The starting design was a 71-residue minibinder against the ChsH2 C-terminal OB-fold domain-containing protein of Steroidobacter denitrificans.

Target: MKRRHIAPDLFEETSAGPRLVGGRNKTDGRVVFPLPGGSERELYERMLLGSKGTLWGWTVQRFRPGSPPYAGAGKDDFRPFVVGFLSIPDEVIVEGYIEAEPDTLRVGQPMELTTRVFSTNADGTEVTIYAFRPTI

Starting design: QEMTFKELTEELFYLFIYMLSYSISSFSDKELEEMRKLMEETTEAAEKEDIKALKKVLEKAKEMFKRFIKR

The binder's first helix lay across the target's strands, with F13, I17 and L20 making nonpolar contacts and its N-terminal end against target loop residue F63. Its second helix gathered L32, M35, R36 and M39 around target W56. All structures and effects on binding described here come from computation, not measurement.

## Mutant 1: F13L

Binder F13 rested on target T59, V60, Q61, F81 and V83. With leucine there, predicted affinity decreased sharply, and no reliable binding arrangement emerged. The smaller side chain probably could not cover this patch as the flat ring had.

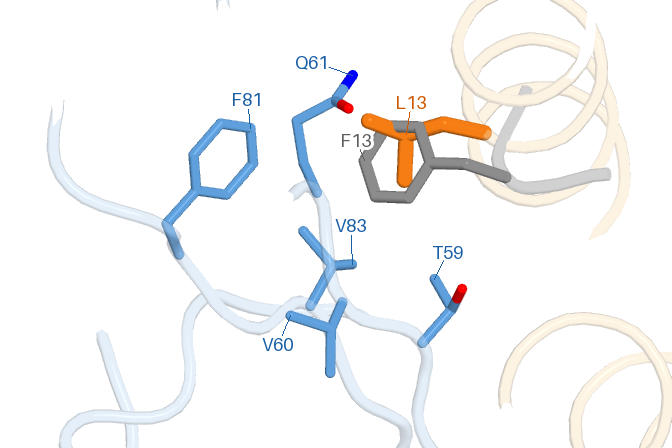
F13L beside target T59, V60, Q61, F81 and V83, with the old side chain gray, the new one orange and target residues blue. The close-ups each come from a single predicted structure, whose polar contacts are dashed; the text counts only contacts that most of the models share.

## Mutant 2: F13A+T43M

F13A came paired with a substitution at binder T43, which only grazed target W58 and R62. The mutant was expected to be a far weaker binder and could not be placed with confidence. Losing the ring was the likely cause, although T43M was not tested alone.

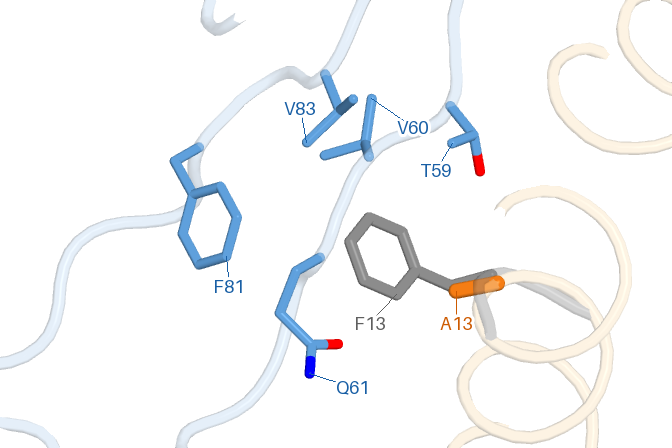
F13A, overlaid on the earlier design's pose, with target T59, V60, Q61, F81 and V83.

## Mutant 3: E10N

Binder E10 leaned against target F63. Asparagine was computed to be favorable and was carried forward. It kept that contact and hydrogen-bonded to target Q61 and the R64 backbone, while binder Y14 gave up its bond to Q61. A short, neutral amide, able to both donate and accept hydrogen bonds, seemed to suit this loop edge.

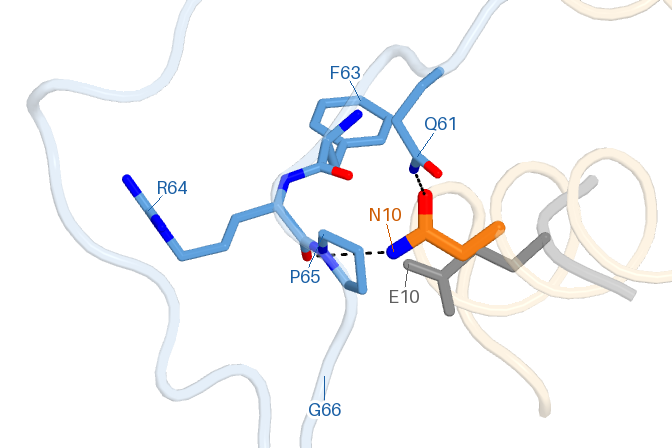
E10N near target Q61, F63 and R64.

## Mutant 4: L20I+S21H

Binder L20 touched target W56 and F85, and S21 hydrogen-bonded to target E95. The pair was strongly disfavored by the calculation. H21 still bonded to E95, but I20 lost W56, and binder N10 lost its backbone bond. Branching at 20 or bulk at 21 may have shifted the helix.

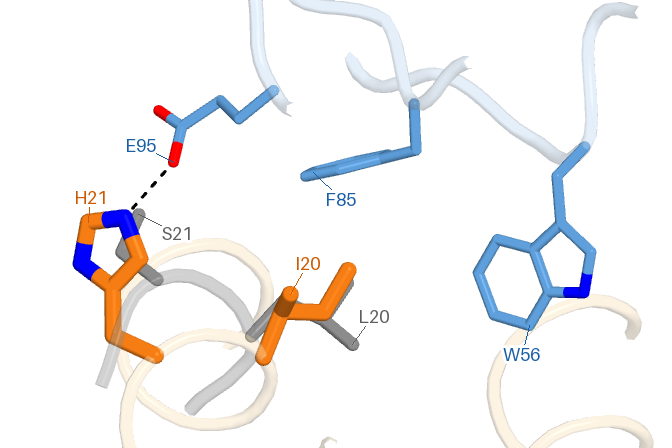
L20I+S21H with target W56, F85 and E95.

## Mutant 5: K6E+T43N

Binder K6 lay against target F63, and T43 sat just within reach of target W58 and R62. Predicted affinity increased, and both substitutions joined the best design so far. E6 retained F63, while N43 settled against W58 and hydrogen-bonded to its backbone. That bond was a plausible source of the gain, though the charge reversal at 6 may have contributed.

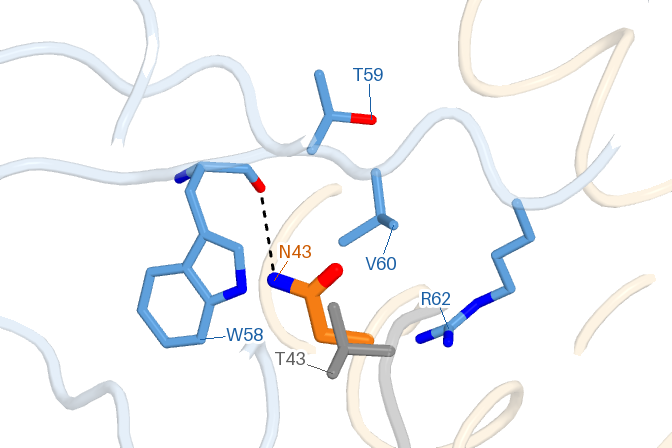
T43N beside target W58, T59, V60 and R62.

## Mutant 6: M39L+N43V

Binder M39 contacted target W56, G57 and F85, while N43 held the new backbone bond. This combination was predicted to be deleterious. L39 no longer reached F85, and V43 touched W58 with a side chain unable to hydrogen-bond. Either loss could have been responsible.

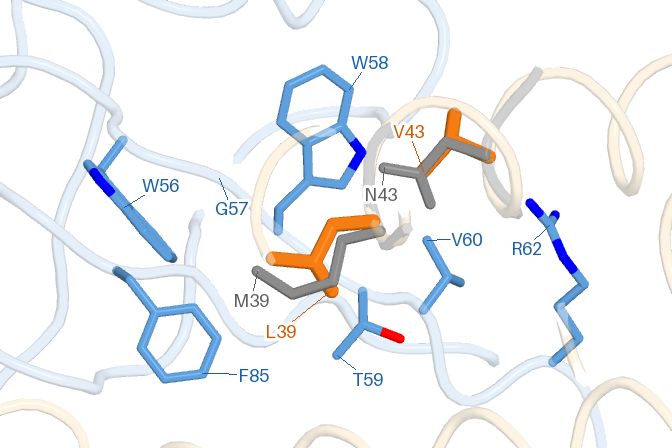
M39L+N43V with target W56, G57, W58 and F85.

## Mutant 7: M64L

Binder M64, in the third helix, had no lasting contact with the target. The substitution was predicted to be neutral and was not kept. Leucine likewise stayed clear of the interface.

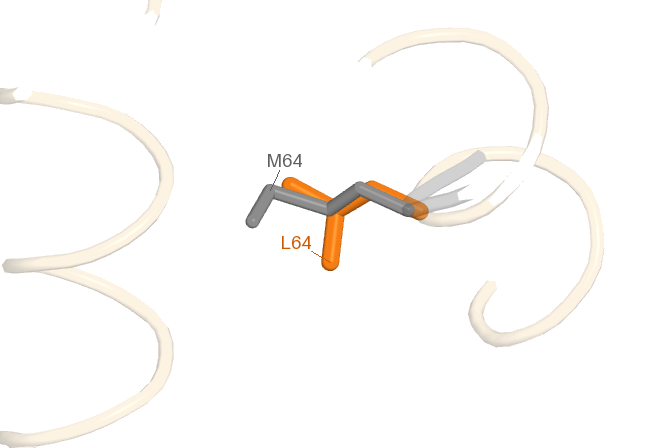
M64L, with no target residue near enough to draw.

## Mutant 8: S26D

Binder S26, in the loop after the first helix, had no consistent partner on the target. Predicted affinity was essentially unchanged. Aspartate found no partner either, so its charge probably mattered little.

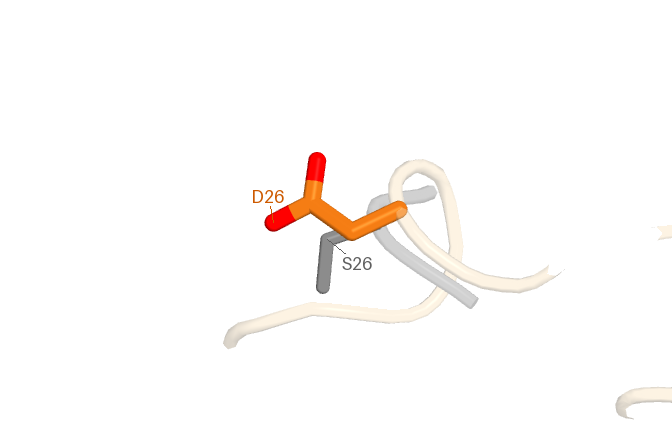
S26D, with no target residue in drawing range.

## Mutant 9: S25N+R36Q

Binder S25 made no persistent target contact, and R36 lay against target W56. The mutant was expected to be a stronger binder and became the best design so far. N25 touched target I93 and hydrogen-bonded to its backbone; Q36 bonded to the W56 backbone and contacted W56 and V107. Both amides apparently satisfied exposed main-chain groups on the strands, but their separate contributions were unknown.

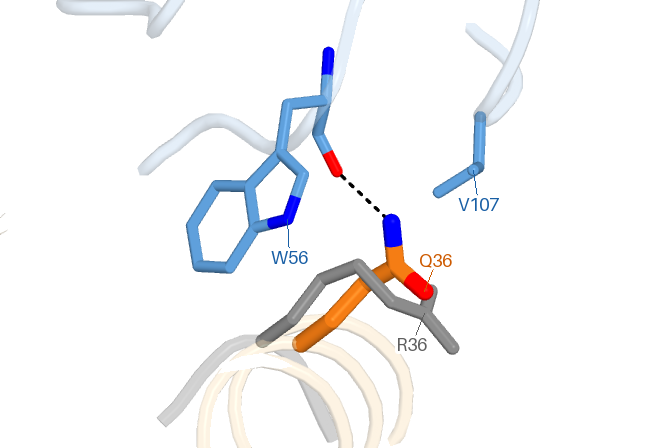
R36Q with target W56 and V107.

## Mutant 10: F13Q+I24M

Binder F13 covered the patch around target F81, and I24 touched target W56, F85 and I93. The pair was computed to be highly unfavorable. Q13 retained only Q61, M24 lost W56, and binder N25 came away from I93. A polar side chain at 13 probably left the nonpolar patch poorly covered, though I24M may have added to the cost.

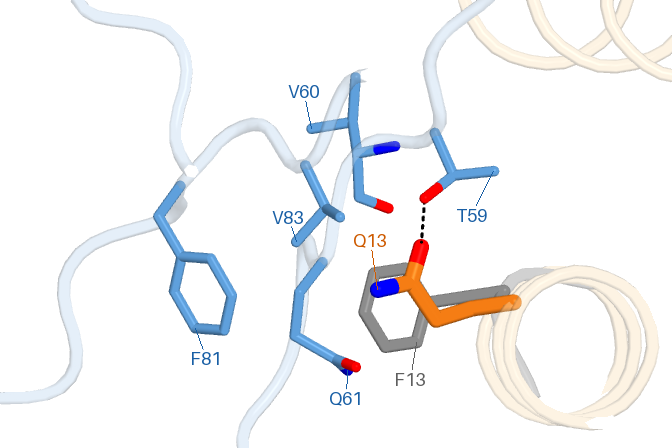
F13Q with target T59, V60, Q61, F81 and V83.

## Mutant 11: E40D

Binder E40 touched target V107. The calculation neither favored nor disfavored aspartate. The shorter side chain merely brushed W58 and V107, suggesting that the original contact was worth little.

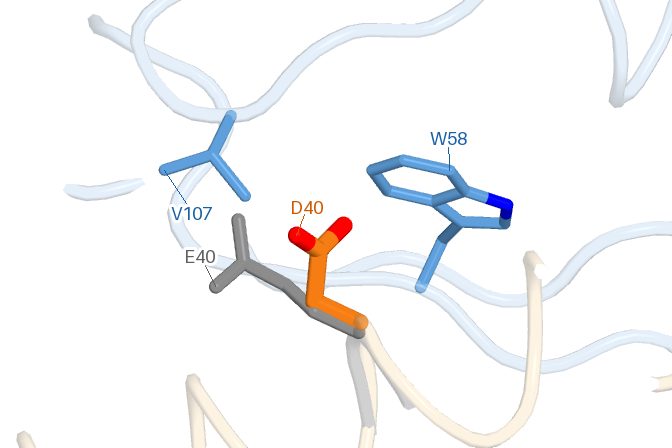
E40D near target W58 and V107.

## Mutant 12: L20A+E40A

Binder L20 rested on target W56 and F85, and E40 on V107. Trimming both was predicted to be neutral. A20 kept only F85, and A40 lost steady contact. Compensation was possible: binder T9 and A46 gained contact with target R62, and binder E47 no longer sat near the like-charged target D103.

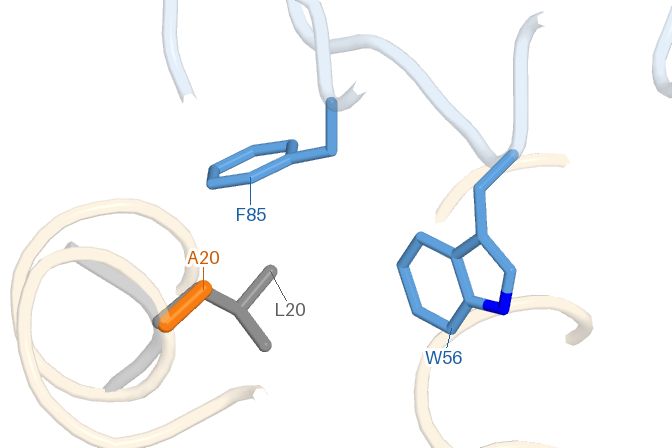
L20A with target W56 and F85.

## Mutant 13: L32Q

Binder L32 was among the residues surrounding target W56. With glutamine, predicted affinity stayed about level. Q32 still lay against the tryptophan, so this position did not appear to require a nonpolar side chain.

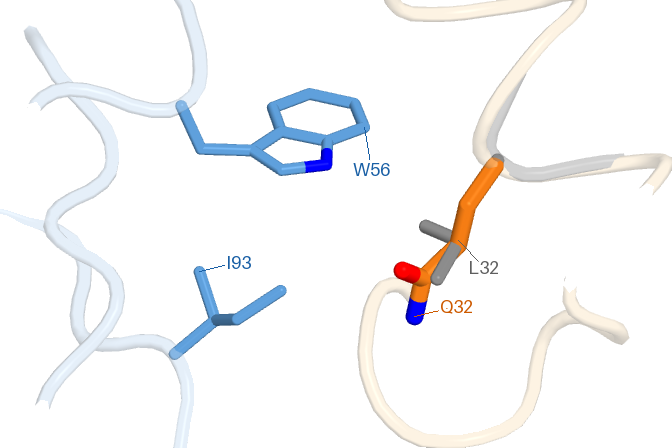
L32Q near target W56 and I93.

## Mutant 14: L20A

This time binder L20, the neighbor of target W56 and F85, was shortened alone. The substitution was computed to be neutral. A20 again kept F85 and lost W56, so that lost contact by itself seemed unlikely to explain mutant 4.

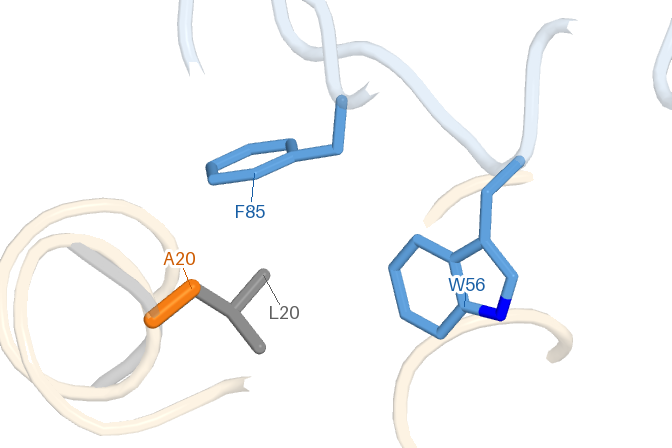
L20A beside target W56 and F85.

## Mutant 15: S21N+N43Y

Binder S21 hydrogen-bonded to target E95, and N43 to the target W58 backbone. Predicted affinity decreased. N21 preserved the E95 bond, while Y43 spread over target W58, V60 and P102 and bonded to the D103 backbone instead. As in mutant 6, the W58 bond was gone, which suggested that it mattered, but both mutants carried a second substitution.

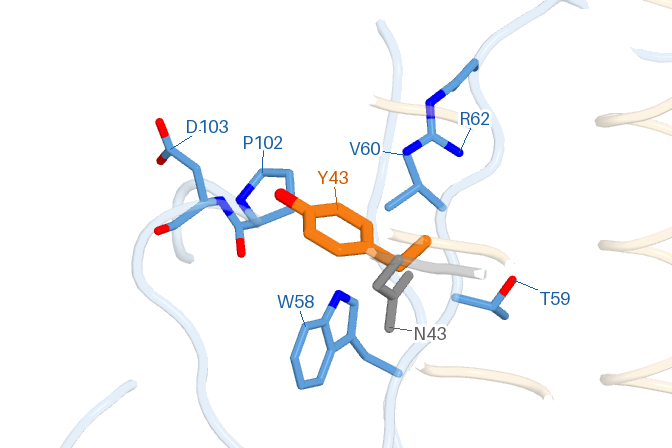
N43Y with target W58, V60, P102 and D103.

## Mutant 16: N10H

In the best design so far, binder N10 hydrogen-bonded to target Q61. Histidine was predicted to be neutral. It rested on target P65, and binder Y14 resumed bonding to Q61, perhaps making up for the lost amide.

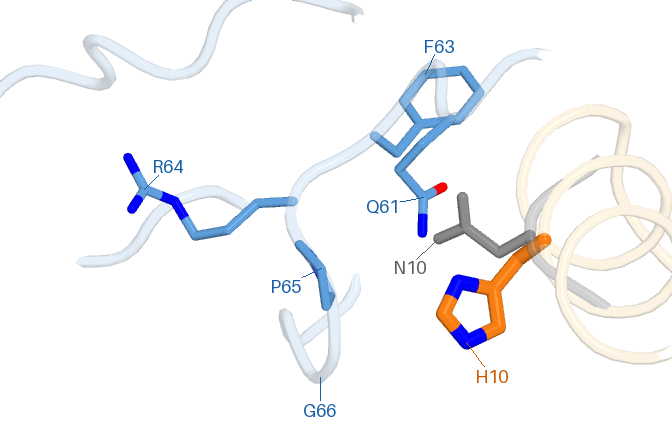
N10H near target Q61, F63 and P65.

## Mutant 17: F13W+L20F

Binder F13 spanned target T59, V60, Q61, F81 and V83, and L20 met W56 and F85. Enlarging both was strongly disfavored by the calculation. W13 lost V83, F20 traded W56 for I93 and E95, and binder I24 lost its target contacts. The bigger rings may have propped the helix away from the surface, with neither singled out as the cause.

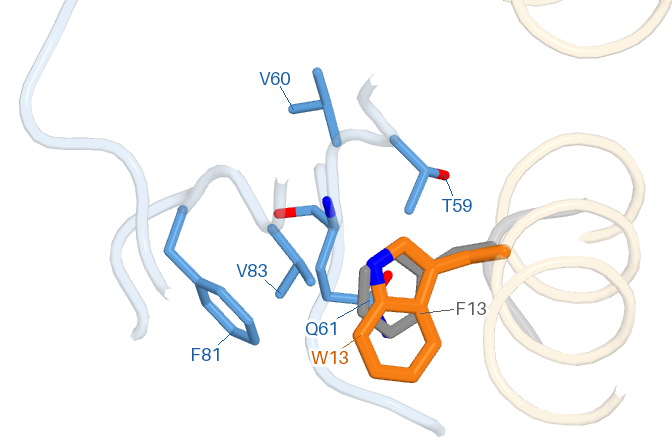
F13W with target T59, V60, Q61, F81 and V83.

## Mutant 18: E6N

Binder E6 lay against target F63. Asparagine left predicted affinity about the same and was not kept. N6 maintained the contact, and binder N10 gained a bond to the F63 backbone. A negative charge at 6 therefore seemed unnecessary.

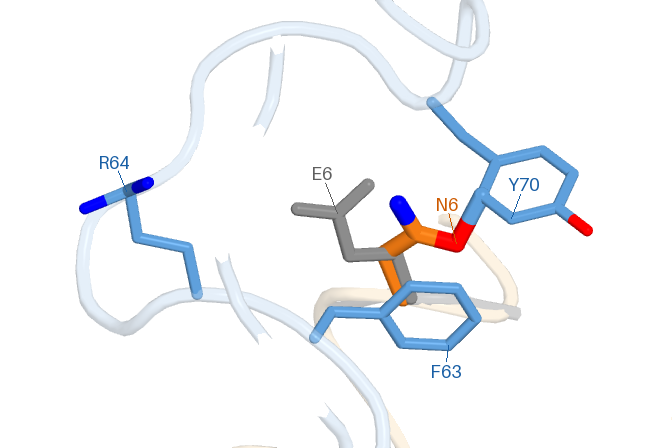
E6N near target F63, R64 and Y70.

## The final design and what the target wants

The best design overall was mutant 9, carrying K6E+E10N+S25N+R36Q+T43N. It had a confidently modelled interface and was expected to be a much stronger binder than the start.

Final design: QEMTFEELTNELFYLFIYMLSYSINSFSDKELEEMQKLMEETNEAAEKEDIKALKKVLEKAKEMFKRFIKR

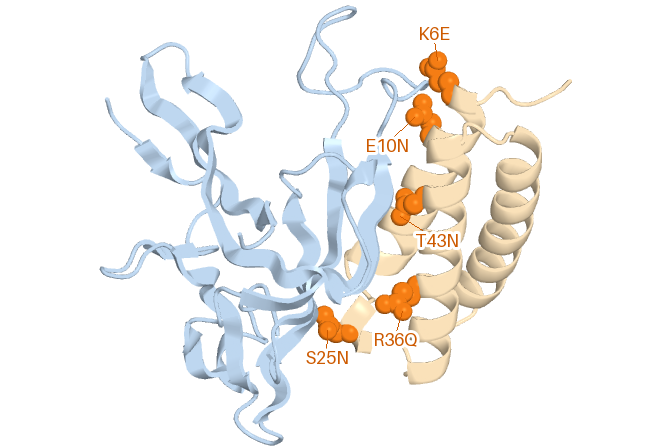
The final complex, with the target pale blue, the binder pale orange and side chains that differ from the start as orange spheres.

The predictions favored phenylalanine at binder position 13, over target T59, V60, Q61, F81 and V83. Every mutant that replaced it fared far worse, although only leucine was tested alone. Nonpolar binder residues I17, I24, M35 and M39 extended this core toward target W56 and F85.

Around the core, the calculation favored neutral amides: binder N10 bonding to target Q61, and N25, Q36 and N43 bonding to the backbones of target I93, W56 and W58. Most of these arrived in pairs of substitutions, so their individual worth remained uncertain. Binder positions 6, 26, 32, 40 and 64 tolerated changes, as did position 10 with histidine and position 20 with alanine.

On the evidence of the paired mutants, the predictions argued against branched or aromatic replacements at binder position 20, larger residues in place of S21 beside target E95, and giving up the reach of M39 or the backbone bond of N43.